The target was flavodoxin from Clostridium.

Target sequence: MNSLVVFSSLTGNTEKIARIIYENIPFKKDIFNASENFNLNSYDLIGIGYWVNKGTCDDKIEEIISSLHNKKIILFGTLGAKDSGNYYESIKMRIETLVSKDNIILGHFLCQGKIDKRLTERYKEMLKKNPNDEHIVEQLKNHEEAKVHPNQDDMENAKKLVEDIFKKVN

Starting binder sequence: SSKRFLKELADRLKAAKKSERESVLIEFADMMVDEGADDEEILEFIYDMYLAVKDGDRKRYRELLKELEQ

The predicted pose of the binder on its target:
């Protein structure tokens, strides 16, 4: 099964996960940044890595997903927000709706990643304007938690997802 | 994209009851917590609407909703 991993990564979070996914695919495989040139038609299995942008995958990955037909797909991504209730599941389900039904989704991984410090500084400025805002305070706590992600547990969970997908391929 | 995101927000707010507006705005503000915030103006606009709803400033809310639809 000829395999490709393609990822879009703004701050490097998704690239870290992409390389774990790539290392654990048990077939002939290539890896590209989404900005590079590659031919999707050459591959049977596509690992697709996005970063979350405004509640869905980034625009570059959305474009790639919309072009996929009759592929086996592994989805993976990163986002700055911590999981709260069903949030990660809702994001994964939304992104899966972008995949044409003639494809087979083998698995979908999502984990927290480091937030760009420019966003953190913007929230600090907003807090100065409204120092009692509970929502801004909670967001700054989220930013602090995100600093250590993706961590070793995230990477091990990504590895386990790929291993479980291919358990039946010996 | 920014345009699709803002249209979704406008549609959700117009469909929402008054009691739901605050939660809709927080939901969309939380979606701005991605790896990189390359649209800080959108984040600030959402918070301006949130504050208008929270403070009961109906005139300000209506003004901002009109801007959102443009």
């Amino acid at each position: 099964m000829n395999s490709l991993v393609v990822f879009s990564s703004l701050t490097g979070n998704t690239e870290k996960i992409a390389r774990i996914i790539y290392e654990n695919i048990p077939f002939k495989k290539d890896i590209f940044n989404a900005s590079e040139n590659f031919n999707l038609n050459s591959y049977d299995l596509i690992g697709i890595g996005y970063w979350v942008n405004k509640g869905t995958c980034d625009d570059k990955i959305e474009e790639i997903i919309s072009s996929l037909h009759n592929k086996k797909i592994i989805l993976f991504g990163t986002l700055g927000a911590k999981d709260s209730g069903n949030y990660y599941e809702s994001i994964k389900m939304r992104i899966e709706t972008l995949v044409s039904k003639d494809n087979i989704i083998l698995g979908h991984f999502l984990c927290q990643g480091k937030i760009d410090k420019r966003l953190t500084e913007r929230y600090k400025e907003m807090l100065k304007k409204n120092p009692n805002d509970e929502h801004i305070v909670e967001q700054l706590k989220n930013h602090e938690e995100a600093k250590v992600h993706p961590n070793q547990d995230d990477m091990e969970n990504a590895k386990k997802l790929v291993e479980d997908i291919f358990k039946k391929v010996n | 994209s920014s345009k699709r995101f803002l249209k979704e927000l406008a549609d959700r707010l117009k469909a929402a009851k008054k009691s739901e507006r605050e939660s809709v705005l927080i939901e969309f503000a939380d979606m701005m917590v991605d790896e990189g915030a390359d649209d800080e103006e959108i984040l600030e606009f959402i918070y301006d609407m949130y504050l208008a709803v929270k403070d009961g400033d109906r005139k300000r809310y209506r003004e901002l909703l009109k801007e959102l639809e443009q």

All structures here were computed models of the complex, and all binding outcomes were predicted from them rather than measured.

## Step 1: Position 51

Leu51→Phe, in the binder's third helix, improved predicted affinity over the starting design. The leucine had only grazed target Asn130 and Asp133, whereas the phenylalanine lay against both and reached target Ile136. The larger ring probably filled space that leucine could not, and this variant became the current lead.

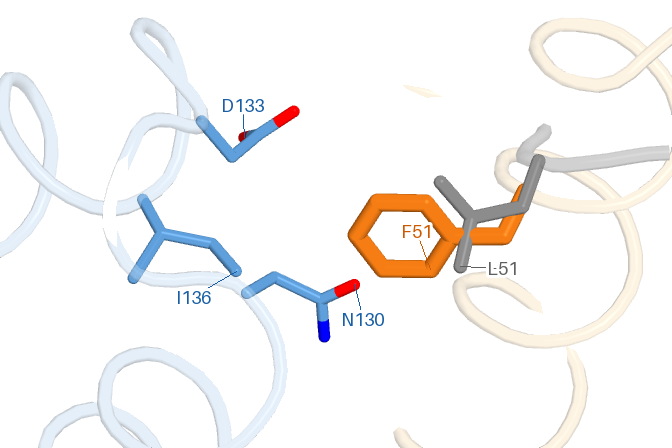
Leu51→Phe beside target Asn130, Asp133 and Ile136, with the old side chain gray, the new one orange and target residues blue. In every panel, a dashed line is a polar contact in that particular model; the text follows the consensus of the predictions, so the two can differ.

## Step 2: Positions 26 and 33

When the binder took on Ile26→Glu/Val33→Thr, modelled binding improved. Residue 26, in helix 2, stayed against target His135. In the following loop, Thr33 kept valine's contacts with target Gly80 and Ala81, adding backbone hydrogen bonds to them and a hydrogen bond to target Gln139. Binder Tyr47 gained a hydrogen bond to target Tyr123 but left target Ile136. Threonine offers a hydroxyl on a valine-sized frame, which may have suited this site, though neither mutation was tested alone. Both were carried forward.

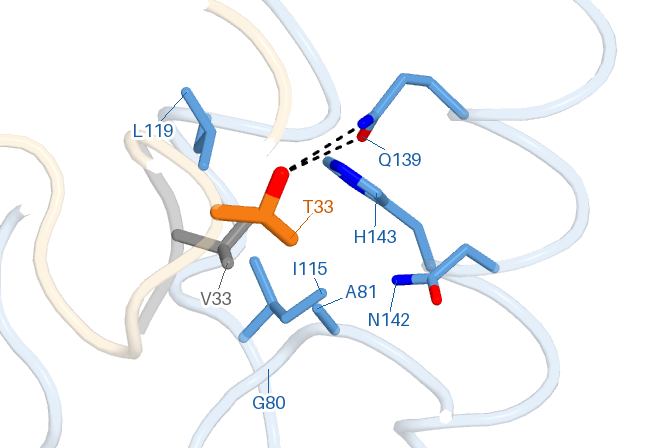
Val33→Thr among target Gly80, Ala81, Ile115 and Gln139.

## Step 3: Positions 1 and 33

The sequence containing Ser1→Thr/Thr33→Trp was predicted to bind more loosely than the current lead. Residue 1 remained peripheral. Trp33 still touched target Gly80 but gave up threonine's hydrogen bonds, and binder Glu35 and Ala37 lost contacts with target Asp116. The bulky indole may have displaced the loop. Neither mutation was kept.

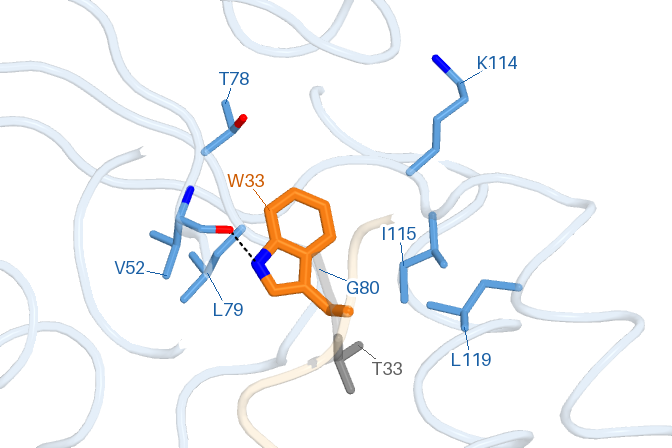
Thr33→Trp near target Gly80, Lys114 and Ile115.

## Step 4: Positions 34, 36 and 44

With Asp34→Thr/Gly36→Leu/Glu44→Leu, the binder was predicted to grip better, and this became the current lead. Asp34 had rested on target Trp51 and Asn53; Thr34 kept the latter contact and hydrogen-bonded to the target backbone at Val52 and Asp116. Leu36 settled against target Leu10, which glycine had scarcely reached, and Leu44 replaced a salt bridge to target Arg122 with packing. The backbone of binder Ala37 also gained hydrogen bonds to target Asp116 and Arg118. A better-seated loop seemed a likely explanation, but the credit could not be divided.

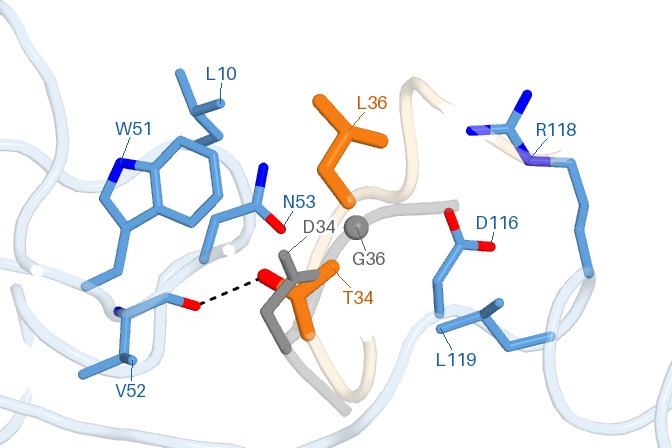
Asp34→Thr/Gly36→Leu with target Leu10, Val52, Asn53 and Asp116.

## Step 5: Positions 5, 36 and 54

Phe5→Tyr/Leu36→Tyr/Lys54→His sharply diminished predicted affinity and was dropped. In the current lead, Phe5 lay against target Lys54, Leu36 met target Leu10, and the binder's own Lys54 paired with target Asp133. The variant could not be placed reliably, so its contacts offered no explanation.

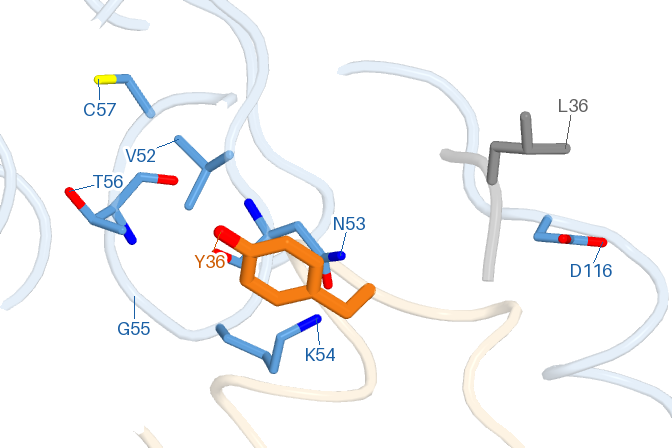
Leu36→Tyr, overlaid on the current lead's pose, with target Val52, Asn53, Lys54 and Asp116.

## Step 6: Position 44

Giving the binder Leu44→Ala left computed binding essentially unchanged. Alanine hardly reached target Arg122, but binder Leu43 picked up contact with that arginine, perhaps compensating. Binder Glu40 lost its salt bridge to the same residue, and binder Asp30 its hydrogen bond to target His135. Neither those bonds nor a large side chain at 44 appeared essential. The current lead retained Leu44.

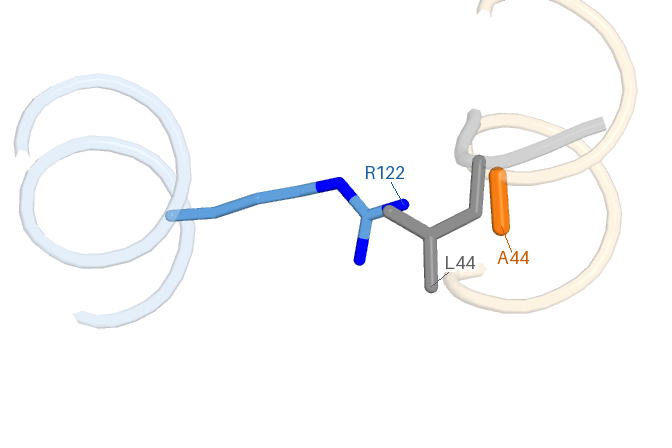
Leu44→Ala beside target Arg122.

## Step 7: Positions 26, 31 and 39

The sequence containing Glu26→Ile/Met31→Glu/Asp39→Asn bound far more loosely in the prediction and was discarded. Ile26 still met target His135. Glu31, however, lost methionine's packing against target Lys54 and Gly55 and its backbone hydrogen bond to that lysine, while neutral Asn39 gave up a salt bridge to it. A weakened hold around target Lys54 was the plausible cause.

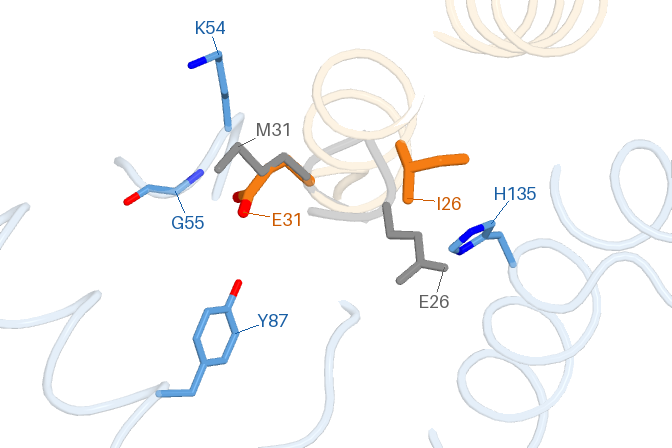
Glu26→Ile/Met31→Glu with target Lys54, Gly55, Tyr87 and His135.

## Step 8: Positions 5 and 47

With Phe5→Glu/Tyr47→His, the expected grip was much worse, and the current lead stood. No dependable pose emerged. Phe5 had rested on target Lys54, while Tyr47 had nestled among target Tyr123, Met126 and His135, hydrogen-bonding to the tyrosine and histidine. Smaller, more polar residues may have replaced those rings poorly.

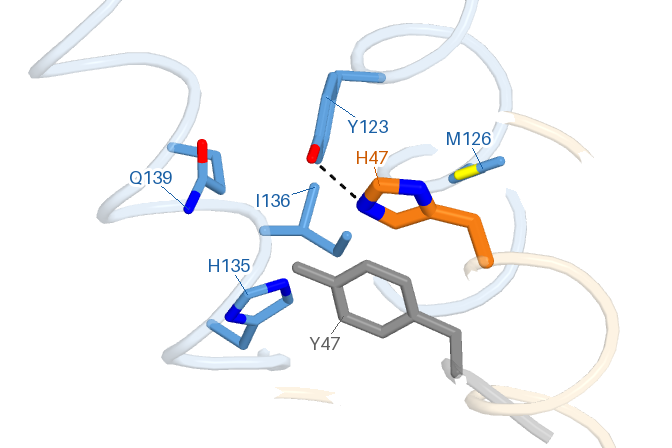
Tyr47→His among target Tyr123, Met126 and His135.

## Step 9: Positions 31 and 38

Met31→Asn/Asp38→Asn greatly reduced predicted affinity and was not kept. Met31 had covered target Lys54 and Gly55, and Asp38 had hydrogen-bonded to target Asn53 and paired with target Lys54. Removing nonpolar surface and negative charge could have weakened this patch, though the variant's placement was too uncertain to tell.

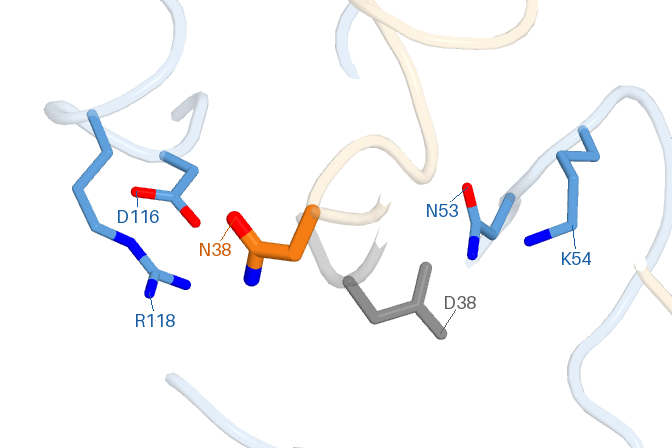
Asp38→Asn, superimposed on the current lead's pose, near target Asn53 and Lys54.

## Step 10: Positions 5 and 26

When the binder took on Phe5→Leu/Glu26→Val, the result was weaker modelled binding. The new residues kept their respective target partners, Lys54 and His135, so the direct contacts did not explain it. Elsewhere, binder Asp30 and Thr33 lost hydrogen bonds to target His135 and Gln139, and binder Thr34 came away from target Asn53. The pair was set aside.

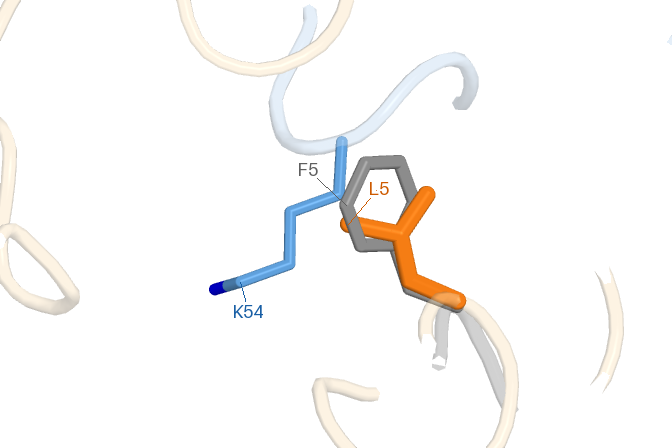
Phe5→Leu beside target Lys54.

## Step 11: Positions 4 and 51

The sequence containing Arg4→Tyr/Phe51→Val was predicted to bind much more loosely and went no further. Tyr4 found no stable partner in place of arginine's salt bridge to target Glu62. Val51 merely brushed target Asn130, abandoning target Asp133 and Ile136, and binder Asp39 lost its pairing with target Lys54. This fitted a need for bulk at 51, although the lost charge at 4 could also have mattered.

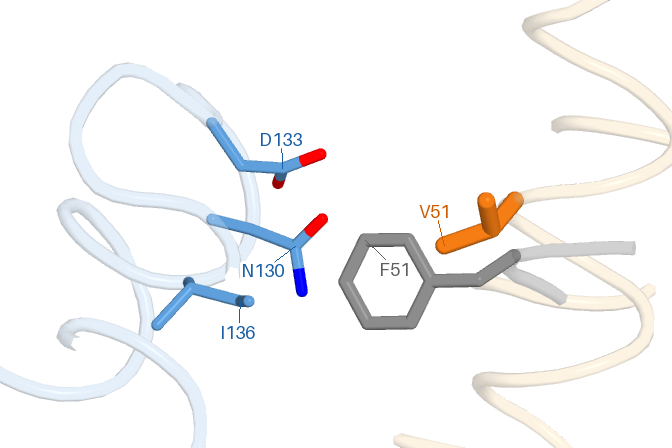
Phe51→Val with target Asn130, Asp133 and Ile136.

## Step 12: Positions 26, 29 and 31

With Glu26→His/Ala29→Leu/Met31→Asn, the computed grip was far worse, and the current lead stayed. His26 remained on target His135, now joined by Leu29. Asn31 still touched target Lys54 and Gly55 and gained a hydrogen bond to target Tyr87, but lost the backbone bond to the lysine. Binder Asp30, Thr33 and Thr34 also lost contacts with target Gln139, Ile115 and Asn53, respectively. The new interactions apparently could not repay those losses.

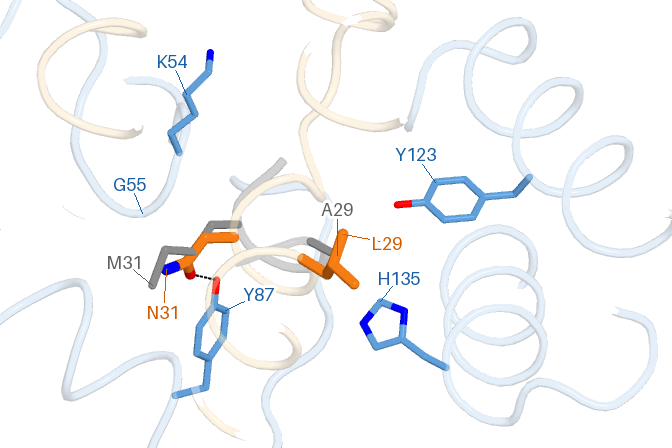
Ala29→Leu/Met31→Asn with target Lys54, Gly55, Tyr87 and His135.

## Step 13: Positions 26 and 31

Glu26→Lys/Met31→Gln cut predicted affinity steeply and was rejected. The pair reversed a charge that had sat beside target His135 and put a polar amide where methionine had met target Lys54 and Gly55. Either could have hurt, and there was no trustworthy pose to distinguish them.

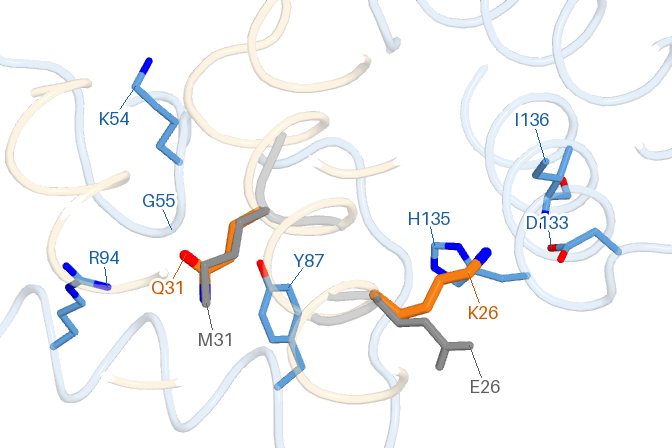
Glu26→Lys/Met31→Gln, overlaid on the current lead's pose, with target Lys54, Gly55 and His135.

## Step 14: Positions 5, 31 and 33

Giving the binder Phe5→Gln/Met31→Gln/Thr33→Tyr brought a large predicted loss of binding, so none was retained. The model did not settle on a clear arrangement. Plausibly the glutamines were poor substitutes for the nonpolar groups against target Lys54, or tyrosine was too large for threonine's place by target Gly80, Ile115 and Gln139.

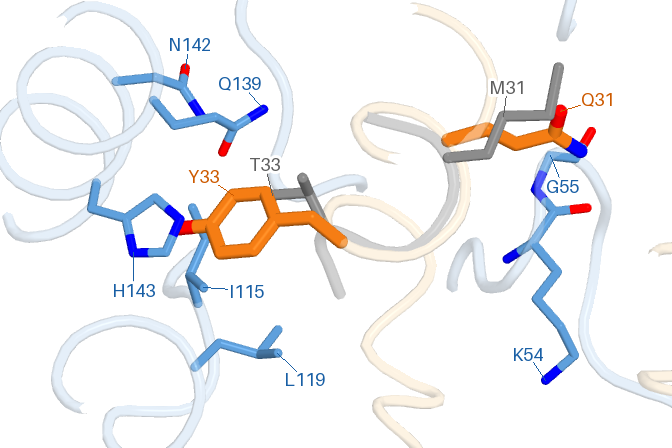
Met31→Gln/Thr33→Tyr, placed on the current lead's pose, with target Lys54, Ile115 and Gln139.

## Step 15: Positions 34, 36 and 51

The sequence containing Thr34→Arg/Leu36→Trp/Phe51→His was expected to bind far more loosely and was dropped. It enlarged loop residues that had fitted against target Val52, Asn53 and Leu10, and made the ring facing target Ile136 smaller and more polar. Without a reliable pose, crowding and poorer packing remained conjectures.

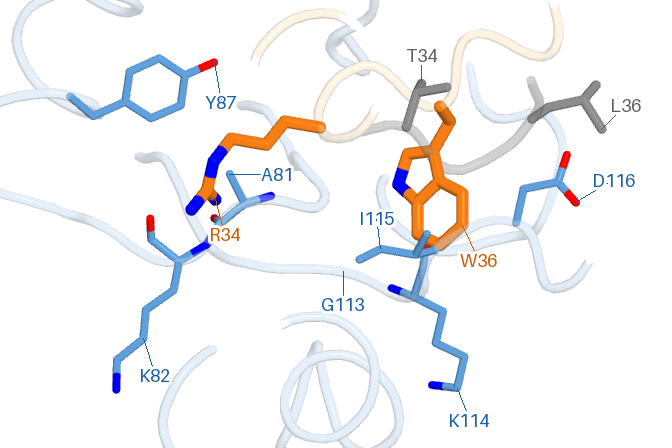
Thr34→Arg/Leu36→Trp, superimposed on the current lead's pose, with target Ala81, Lys114, Ile115 and Asp116.

## Step 16: Positions 2, 4 and 26

With Ser2→Ala/Arg4→Met/Glu26→Asp, the modelled grip was worse. Residue 2 stayed marginal, and uncharged Met4 lost the salt bridge to target Glu62. Asp26 gained a hydrogen bond to target His135 as binder Asp30 lost its own, while binder Thr34 and Asp38 lost contacts with target Asn53. The losses seemingly outweighed the gains, and the current lead was unchanged.

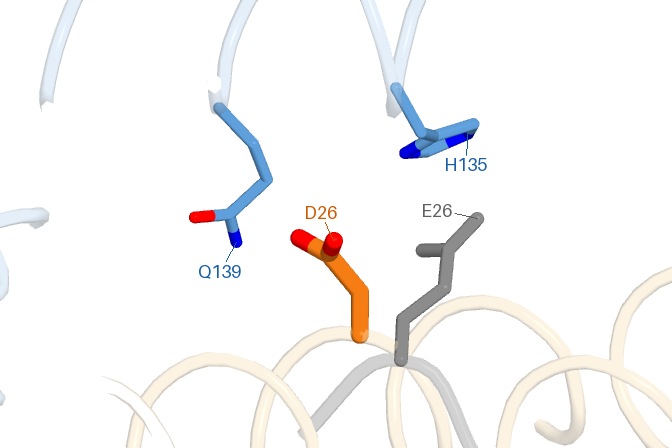
Glu26→Asp near target His135 and Gln139.

## Step 17: Positions 31, 36 and 39

Met31→Ile/Leu36→Phe/Asp39→Leu severely diminished computed affinity and was discarded. It altered the shapes that had met target Lys54, Gly55 and Leu10, and removed a carboxylate paired with that lysine. The placement was uncertain, leaving the cause open, but hydrophobicity alone seemed insufficient here.

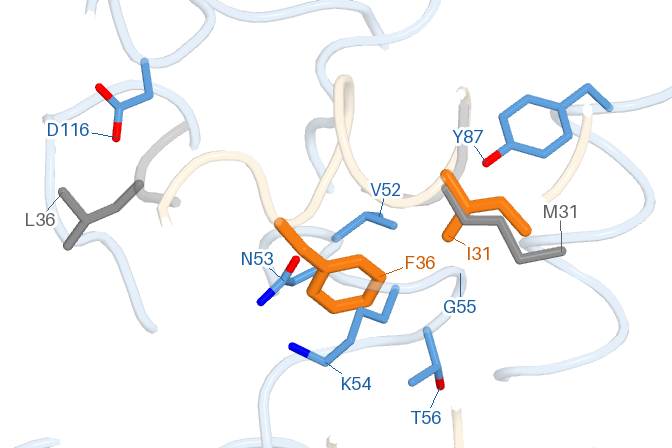
Met31→Ile/Leu36→Phe, overlaid on the current lead's pose, with target Asn53, Lys54 and Gly55.

## Step 18: Positions 38 and 47

When the binder took on Asp38→Met/Tyr47→Trp, predicted binding fell heavily, and the pair was not kept. Methionine lacked the carboxylate that had engaged target Asn53 and Lys54, and tryptophan was bulkier than the tyrosine that had hydrogen-bonded to target Tyr123 and His135. Either might have mattered, but the model gave no convincing pose.

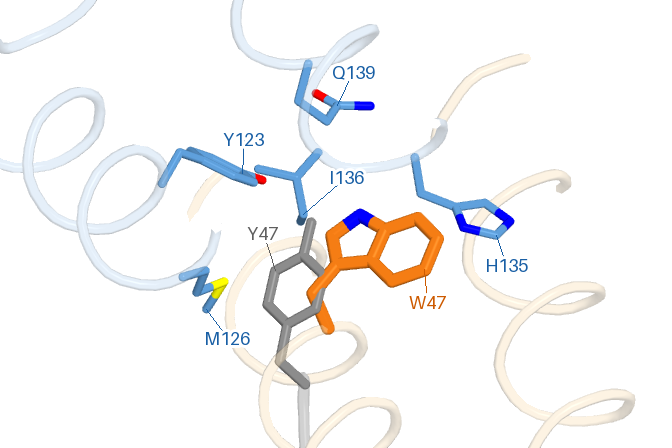
Tyr47→Trp among target Tyr123, Met126 and His135.

## Step 19: Positions 36 and 50

The sequence containing Leu36→Val/Tyr50→Phe was predicted to bind more loosely and was set aside. Val36 still touched target Leu10. Phe50, lacking the hydroxyl, lost tyrosine's hydrogen bond and packing with target Asp133 and lay against target His135 instead. Binder Asp30 lost its bond to that histidine, and binder Thr34 left target Asn53. Either the missing hydroxyl or the shorter loop side chain could have been responsible.

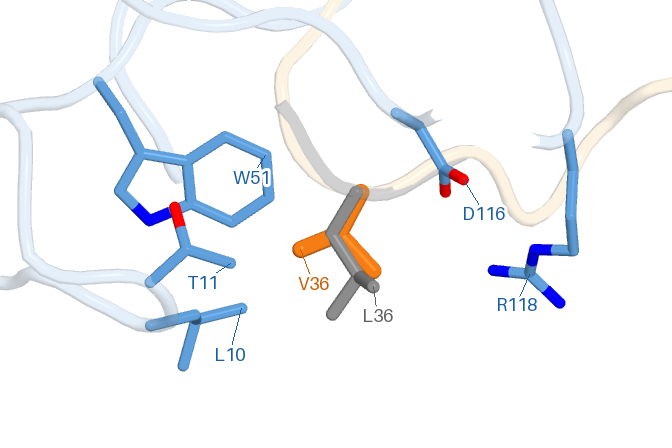
Leu36→Val near target Leu10, Thr11 and Trp51.

## The final design

The best design came from step 4 and carried Ile26→Glu/Val33→Thr/Asp34→Thr/Gly36→Leu/Glu44→Leu/Leu51→Phe. It was predicted to bind far better than the start, with a confidently modelled interface.

Final binder sequence: SSKRFLKELADRLKAAKKSERESVLEEFADMMTTELADDEEILLFIYDMYFAVKDGDRKRYRELLKELEQ

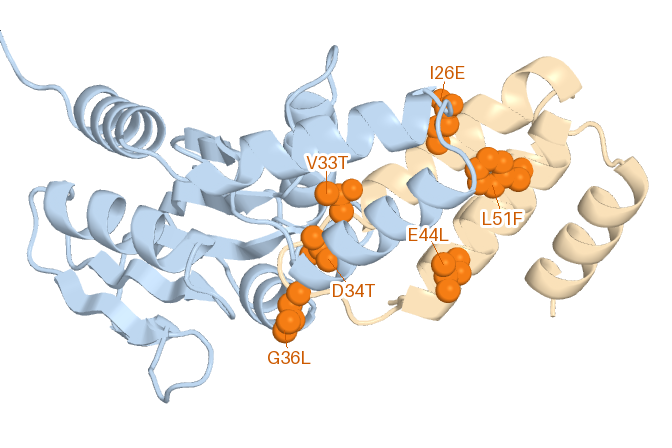
The final complex, with the target pale blue, the binder pale orange and side chains that differ from the start as orange spheres.

## What this target wants

The predictions favored a closely fitted binder loop: compact threonines at 33 and 34 hydrogen-bonding to target Gln139 and the target backbone, Glu35 bonding to target Thr11 and Asn13, and leucine at 36 against target Leu10. Around target Lys54 they favored nonpolar packing from binder Phe5, Met31 and Met32, with negative charge from binder Asp38 and Asp39.

On helix 3, the preferred residues were aromatic: Tyr47 among target Tyr123, Met126 and His135, Tyr50 at target Asp133, and Phe51 reaching target Ile136, the only gain traced to a single mutation. Position 44 accepted leucine or alanine. Binder Glu26 and Asp30 met target His135, while binder Arg4, Glu8 and Lys54 complemented the charges of target Glu62, Arg94 and Asp133.

The predictions disfavored variants that replaced binder Phe5, Met31 or Tyr47, put aromatic rings at 33 or 36, shrank 51, or neutralized 4, 38 or 39. Those mutations always came with others, so each is a caution rather than an isolated effect.